# Swapping residues in a nanobody against a YfcL family protein

The target was a YfcL family protein from Pseudidiomarina.

Target sequence: MKTAYTDPELEQLLERFNKALFETDPMNTCCQENDNYDEYERIAATAVNYMVKGASERDAIEKALVDSFDDLVTEDKVDQVFTASVMKN

Starting nanobody, numbered sequentially along the chain: QVQLVETGGGLVQPGGSLKLSCAASGSLDNFLRWGWYRQAPGKQRELVATMSFFGTTKSEDSVKGRFTISRDNAKNTVYLQMNSLKPEDTAVYYCNASRGLRSPREYWGQGTQVTVSS

This is the structural model for those sequences.
Amino acid sequence: MKTAYTDPELEQLLERFNKALFETDPMNTCCQENDNYDEYERIAATAVNYMVKGASERDAIEKALVDSFDDLVTEDKVDQVFTASVMKN
Amino acid sequence: QVQLVETGGGLVQPGGSLKLSCAASGSLDNFLRWGWYRQAPGKQRELVATMSFFGTTKSEDSVKGRFTISRDNAKNTVYLQMNSLKPEDTAVYYCNASRGLRSPREYWGQGTQVTVSS
């Protein structure tokens, strides 16, 4: 697992997840309206860490969102972020 | 506001060891990267060691094998373990933490003096 990710790959994953979260804004933070690209960076970083520990990309995104937003996270929101992440890369 | 406070500096003999602490006022999870820098008199501040949010650590060549960065999330503290100290390690050591992908923000402590002398 660790050997599948170099530091540049981890940074690329972080950017990809952050962009998908920013563009979909699943928790309705108004990050796009406020031009706050980094609004979800902690969640993106947490998702990358879950992937490094073996989670699938979708599960990693879900777990990172749930860590911050608990029961407010729905399957539809996770699906929107995951779809944006894979479609734009 | 984020505050970083370094402790653990002092006078030590060549070959000795010292452990620096950097206490953060909030959770370490608020940052993507941590680092230790040092500045000797008359020299530019230089990077010593870094740690990423993902746990990857790196030490610069001049201290590789002798200095190790680590952290304790429960205490919101980052450490620099310094072994086999040499007179050229004499400097003010600064803790650094940063976040932000597009709008990077860095936070610095005030520094702690390390003096390696007989």
């Amino acid at each position: 697992m660790k050997t599948a990710y170099t530091d540049p790959e981890l940074e690329q994953l972080l950017e990809r997840f952050n962009k998908a979260l920013f563009e979909t804004d699943p928790m309705n933070t108004c990050c796009q309206e406020n031009d706050n690209y980094d609004e979800y960076e902690r969640i993106a970083a947490t998702a990358v860490n879950y992937m490094v520990k073996g989670a699938s990309e979708r599960d990693a995104i879900e777990k990172a969102l749930v860590d911050s937003f608990d029961d407010l996270v729905t399957e539809d929101k996770v699906d929107q972020v995951f779809t944006a992440s894979v479609m734009k890369n | 506001q984020v505050q970083l406070v370094e402790t653990g500096g002092g006078l030590v003999q060549p070959g000795g060891s010292l452990k620096l602490s950097c206490a953060a006022s909030g959770s370490l999870d608020n940052f993507l990267r941590w680092g230790w820098y040092r500045q000797a008199p008359g020299k530019q501040r230089e990077l010593v060691a870094t740690m990423s949010f993902f746990g990857t650590t790196k030490s610069e060549d001049s201290v590789k094998g002798r200095f190790t960065i680590s952290r304790d999330n429960a205490k919101n503290t980052v450490y620099l373990q310094m072994n086999s100290l040499k007179p050229e390690d004499t400097a003010v050591y600064y803790c650094n933490a940063s976040r932000g992908l597009r709008s990077p923000r860095e936070y610095w402590g005030q520094g702690t003096q390390v003096t390696v002398s007989s």

All structures and outcomes described here are computed predictions, and none has been checked by experiment.

## 1. N30D, T56S and L101I

In the starting nanobody, N30 in CDR1 grazed target R42, and T56 in CDR2 hydrogen-bonded to target D7. L101 in CDR3 lay against target L14 and N18, with backbone hydrogen bonds to D38 and E41.

The variant was predicted to bind more tightly and became the parent sequence. D30 formed a salt bridge with target R42, S56 kept the bond to D7, and I101 added packing against E41. The new charge pair plausibly helped, though the swaps were not tested separately.

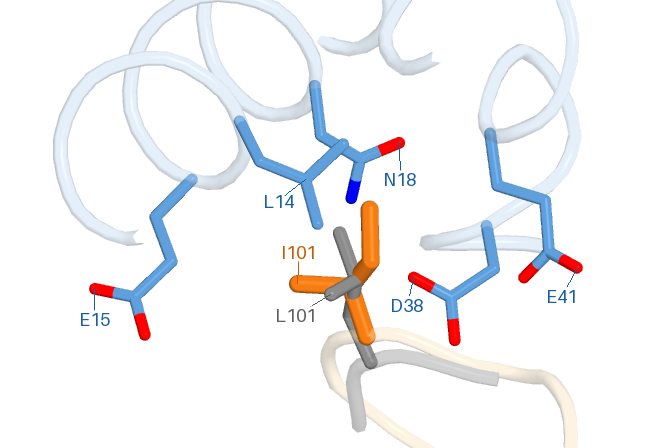
L101I near target L14, N18, D38 and E41, with the old side chain gray, the new one orange and target residues blue. Each close-up shows one of several predicted models, with close polar atoms joined by dashes; the text counts only contacts that most of the models share.

## 2. D29S, F53I, F54L and S56D

Nanobody D29 brushed target R42, F53 rested on target L14, A45 and V48, and F54 on D7, L10 and E11. S56 bonded to target D7.

Predicted binding was much weaker, with no reliable placement on the target. Smaller side chains may have underfilled the hydrophobic surface, and D56 may have repelled target D7.

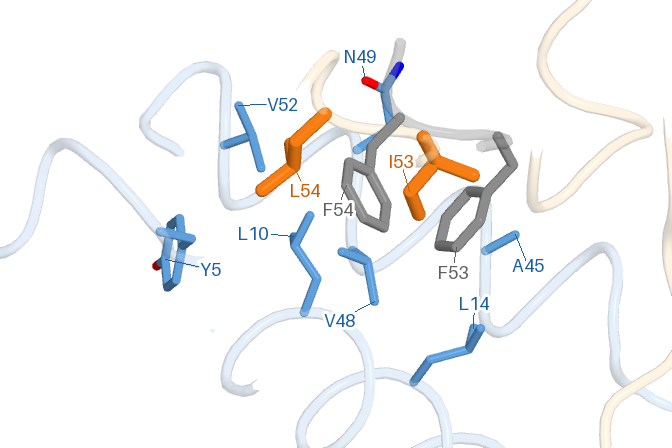
F54L and F53I beside target L10, L14, A45 and V48.

## 3. D29E, G100R and S103N

In the parent sequence, D29 lightly touched target R42, while G100 and S103 made backbone hydrogen bonds to target E41 and D38, respectively.

This combination was predicted to bind far more weakly and gave no dependable complex. One possibility is that replacing a small, flexible glycine with arginine disturbed the CDR3 backbone.

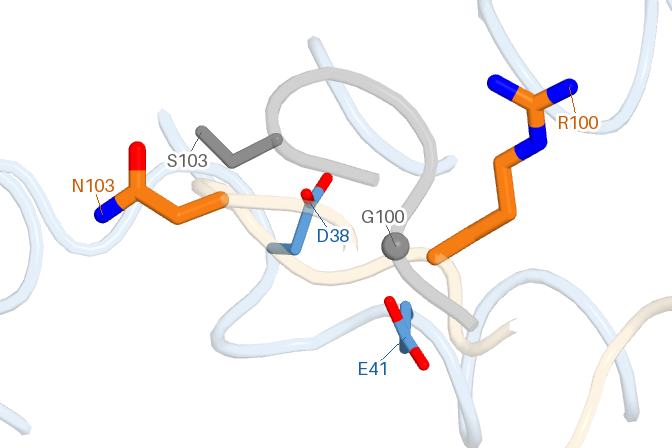
G100R and S103N laid onto the parent's pose near target D38 and E41.

## 4. F53R, F54Y, K58E and S98A

Nanobody F53 covered target L14, A45 and V48, and F54 met target D7, L10 and E11. Neither K58 nor S98 made lasting contact.

The variant was predicted to bind more tightly, so all four swaps entered the parent sequence. R53 hydrogen-bonded to target T46, N49 and the A45 backbone, while Y54 lay against L10, A45, V48 and N49. No single swap could be credited.

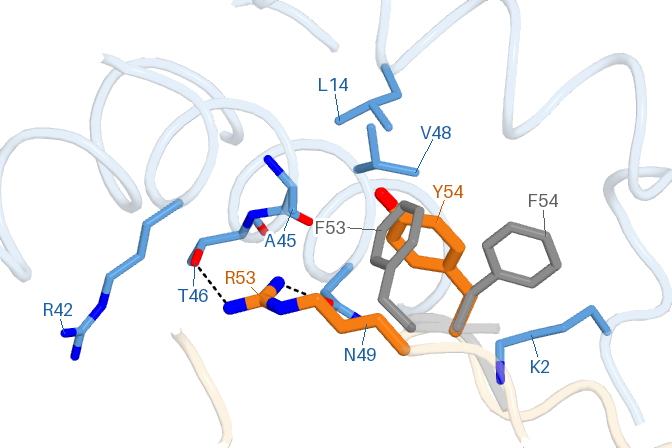
F54Y and F53R near target A45, T46, V48 and N49.

## 5. D30E

This swap lengthened the nanobody acid that paired with target R42.

The result was predicted to bind more weakly. E30 lost the salt bridge and only skimmed target E41. Since the charge was unchanged, the pairing probably depended on aspartate's shorter reach.

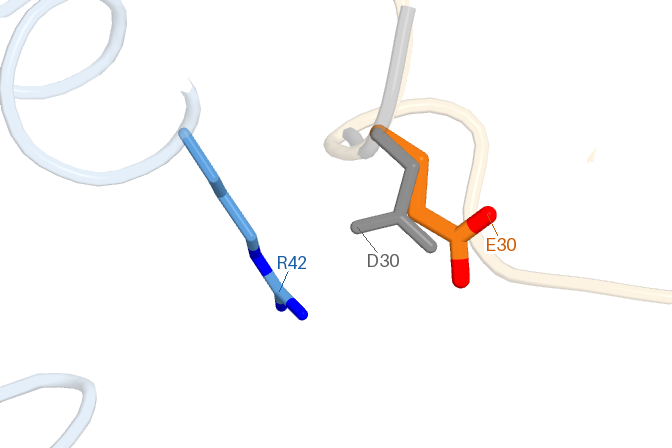
D30E beside target R42.

## 6. R53S

Serine replaced nanobody R53, which had hydrogen-bonded to target A45, T46 and N49.

Binding was predicted to weaken sharply. S53 scarcely reached target A45 and N49, and nanobody L32 lost contact with target L14. Serine was probably too short to cover this helical surface.

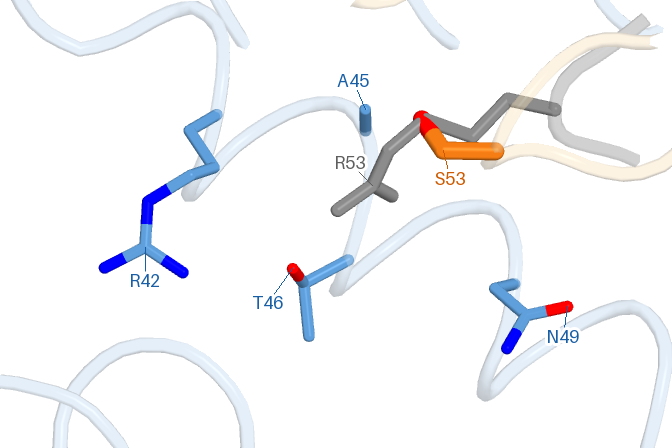
R53S near target A45, T46 and N49.

## 7. R53F

The same arginine, with its bonds to target A45, T46 and N49, was changed back to phenylalanine.

Predicted to bind more tightly, this variant became the parent sequence. F53 lay across target L14, A45 and V48 and kept a backbone bond to N49. Nanobody Y54 shifted from target A45, V48 and N49 toward D7 and hydrogen-bonded to E11.

A ring apparently suited this nonpolar patch better than arginine did. The gain in variant 4 therefore probably came from its other swaps.

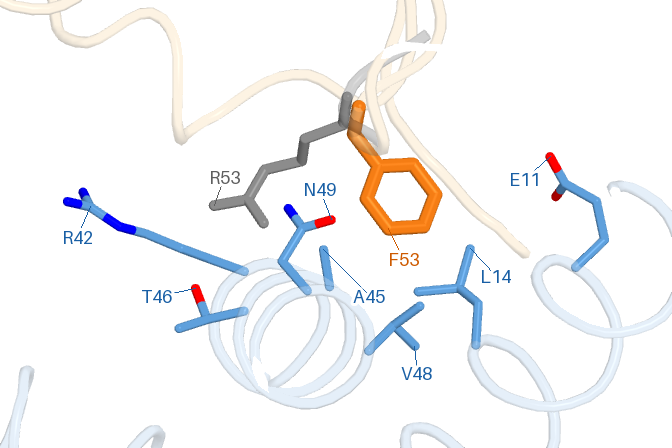
R53F beside target L14, A45, V48 and N49.

## 8. F53M, Y54K and I101E

Nanobody F53 occupied the patch around target A45, Y54 bonded to target E11, and I101 nestled against target L14, N18 and E41.

The variant was predicted to bind much more weakly, and its position was uncertain. Placing glutamate near target D38 and E41 was a likely liability, as was removing both rings.

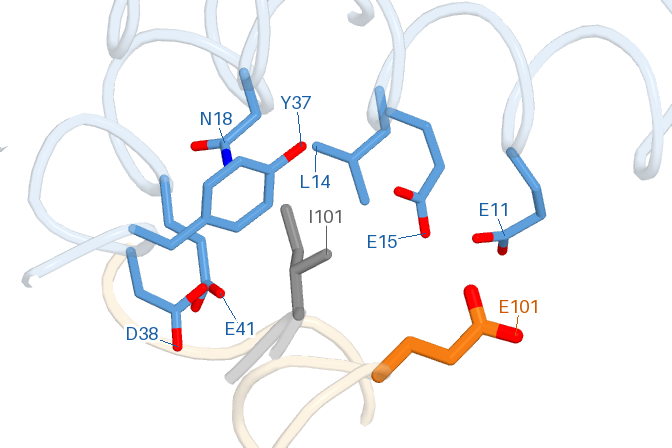
I101E laid onto the parent's pose near target L14, N18, D38 and E41.

## 9. F53Y, Y54N, R99Y and I101A

In the parent sequence, F53 and I101 both contacted target L14, Y54 covered target D7, L10 and E11, and R99 grazed E41.

Much weaker binding was predicted, without a trustworthy structure. Shrinking positions 54 and 101 could have removed useful packing, but the individual effects were unresolved.

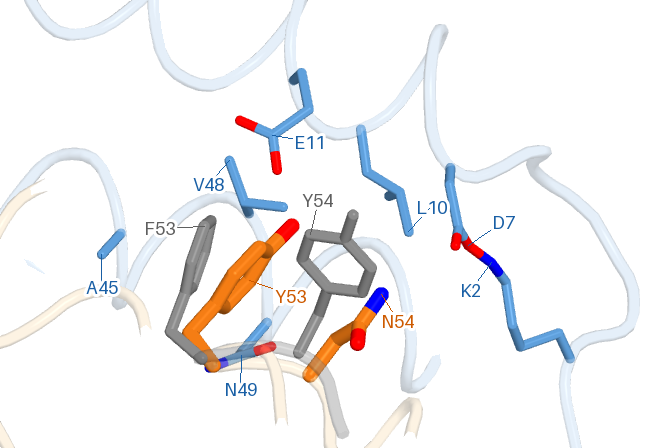
F53Y and Y54N overlaid on the parent's pose near target L10, E11, A45 and V48.

## 10. S52T

Nanobody S52, in CDR2, had no persistent contact with the target.

The variant was predicted to bind about as tightly as the parent sequence, which was retained. T52 made no stable contact either, so the extra methyl group apparently mattered little.

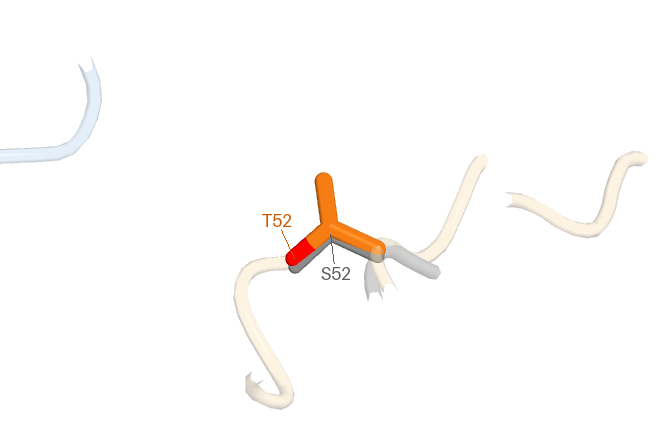
S52T, with no target residue close enough to be drawn.

## 11. I101N

Asparagine replaced nanobody I101, which sat against target L14, N18 and E41.

This swap alone was enough for the variant to be predicted to bind far more weakly, and no reliable complex emerged. The two residues are broadly similar in size, suggesting that the site favored a nonpolar side chain.

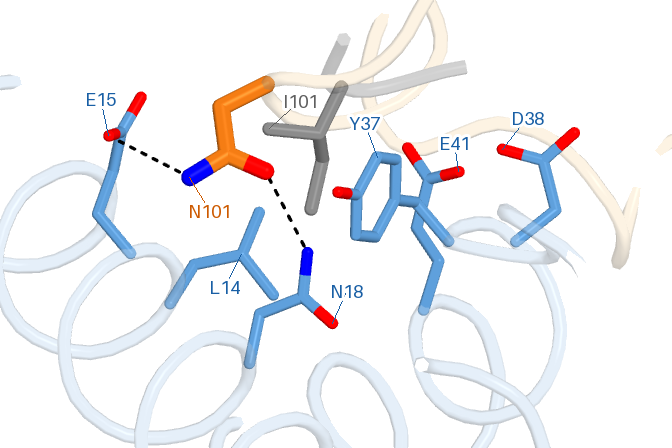
I101N near target L14, N18, D38 and E41.

## 12. Y54D, R99Y and R102K

Nanobody Y54 bonded to target E11, and R99 brushed target E41. R102 formed a salt bridge with target D35, leaned on Y37 and made a backbone bond to D38.

Predicted binding fell steeply, leaving the arrangement uncertain. Aspartate at 54 may have been repelled by target D7 and E11, though the other swaps could also have contributed.

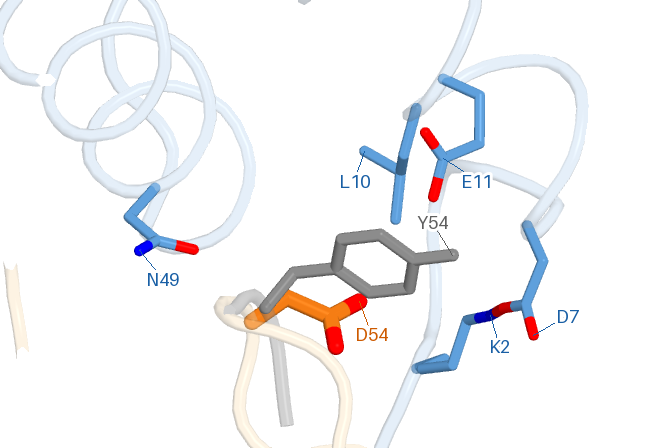
Y54D laid onto the parent's pose near target D7, L10 and E11.

## 13. S27H, Y54G, S56Q and R99W

Nanobody S27 and R99 made glancing contacts with target R42 and E41, respectively. Y54 covered target D7, L10 and E11, and S56 bonded to D7.

The variant was predicted to bind much more weakly and could not be placed with confidence. Losing the entire tyrosine side chain was one plausible cause.

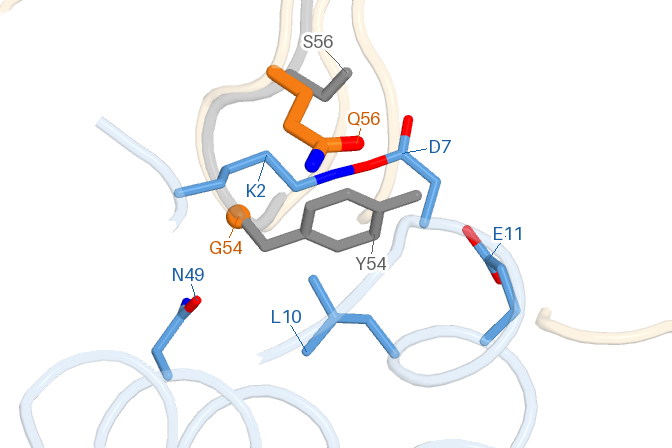
Y54G and S56Q overlaid on the parent's pose near target D7, L10 and E11.

## 14. D30N, Y54F and I101L

These swaps restored three starting residues. D30 had paired with target R42, Y54 had bonded to target E11, and I101 had rested against L14, N18 and E41.

The resulting nanobody was predicted to bind far more weakly. N30 lacked the salt bridge, F54 lacked the bond to target E11, and L101 kept its backbone bonds but lost packing against E41. Nanobody S56 also let go of target D7. Several modest chemical changes seemingly added up.

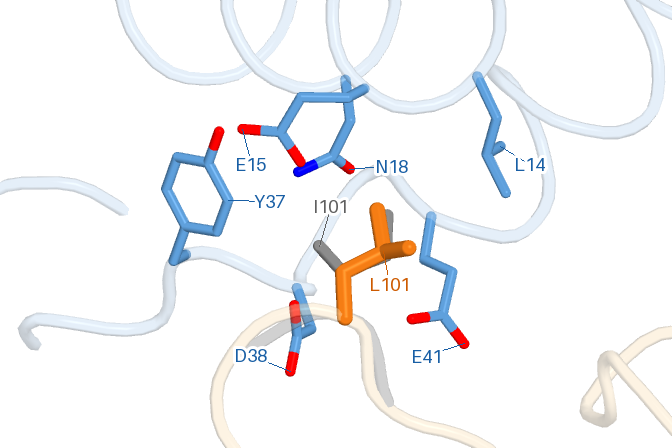
I101L beside target L14, N18, D38 and E41.

## 15. R102T

Threonine replaced the CDR3 arginine that engaged target D35, Y37 and D38.

The variant was predicted to bind more weakly. T102 still contacted target Y37 and added a hydrogen bond to D38, but the D35 salt bridge disappeared. New contacts from nanobody D29 to target R42 and from I101 to target E15 apparently did not compensate.

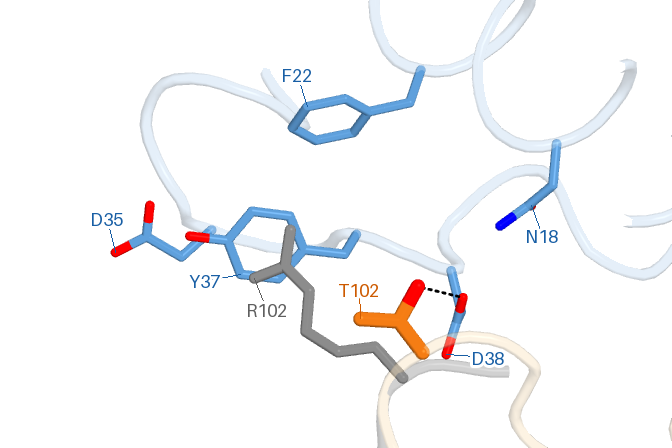
R102T near target D35, Y37 and D38.

## 16. D30Y, F53E and I101H

Nanobody D30 supplied the salt bridge to target R42, while F53 and I101 both pressed against target L14.

Far weaker binding was predicted, with no dependable placement. Losing the charge pair and making two hydrophobic positions polar could each have hurt.

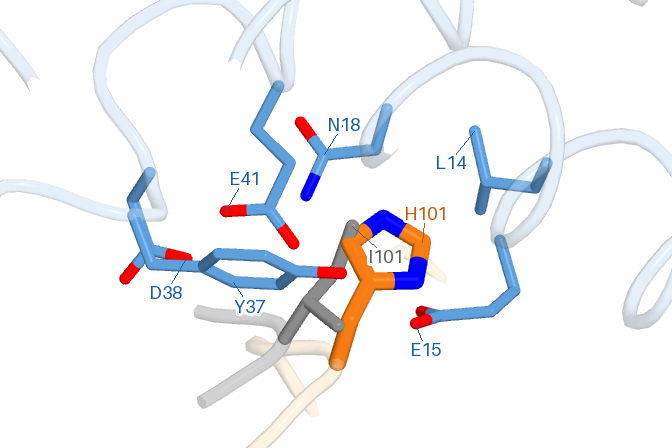
I101H laid onto the parent's pose near target L14, N18, D38 and E41.

## 17. D29E, D30P and R99K

Nanobody D29 grazed target R42, D30 paired with it, and R99 lightly touched target E41.

This variant was predicted to bind much more weakly. E29 made no lasting contact, P30 merely rested against target R42, and K99 still brushed E41. The missing salt bridge was a likely factor, and proline may also have constrained CDR1.

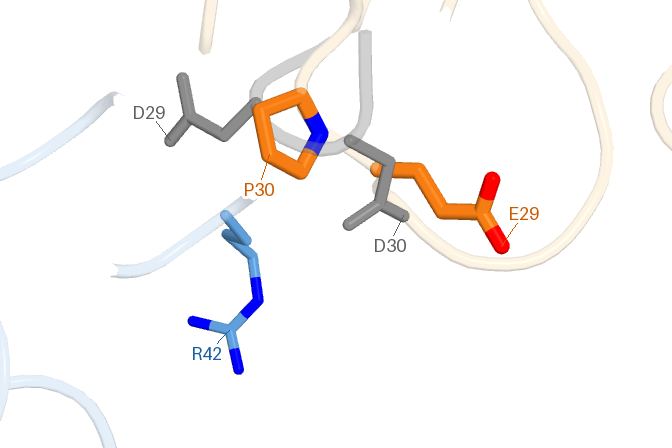
D30P and D29E near target R42.

## What the predictions favored

The best design was variant 7, carrying N30D, F54Y, T56S, K58E, S98A and L101I. It was predicted to bind much more tightly than the starting nanobody, with moderate confidence in the modelled interface.

Final sequence: QVQLVETGGGLVQPGGSLKLSCAASGSLDDFLRWGWYRQAPGKQRELVATMSFYGSTESEDSVKGRFTISRDNAKNTVYLQMNSLKPEDTAVYYCNAARGIRSPREYWGQGTQVTVSS

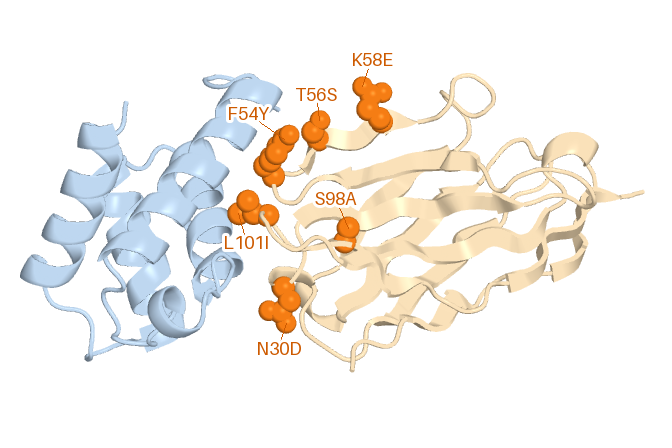
The final complex, with the target pale blue, the nanobody pale orange and side chains that differ from the start as orange spheres.

The predictions favored a hydrophobic center, with nanobody L32, F53 and I101 gathered around target L14. At position 53, phenylalanine outperformed arginine, and serine fared worst of the three. Alongside it, the preferred design had tyrosine at 54, offering a ring to target L10 and a hydrogen bond to E11, and a small hydroxyl side chain at 56 for target D7.

Around that center, the models favored two charge pairs: nanobody D30 with target R42, and nanobody R102 with target D35. CDR3 residues 100 to 103 added backbone hydrogen bonds to target D38 and E41.

The single swaps argued against lengthening D30, shrinking position 53 to serine, making I101 polar or removing the charge of R102. Less certainly, because they came only in combinations, the predictions also disfavored losing the ring at 54, enlarging G100 and placing acids opposite the target's own.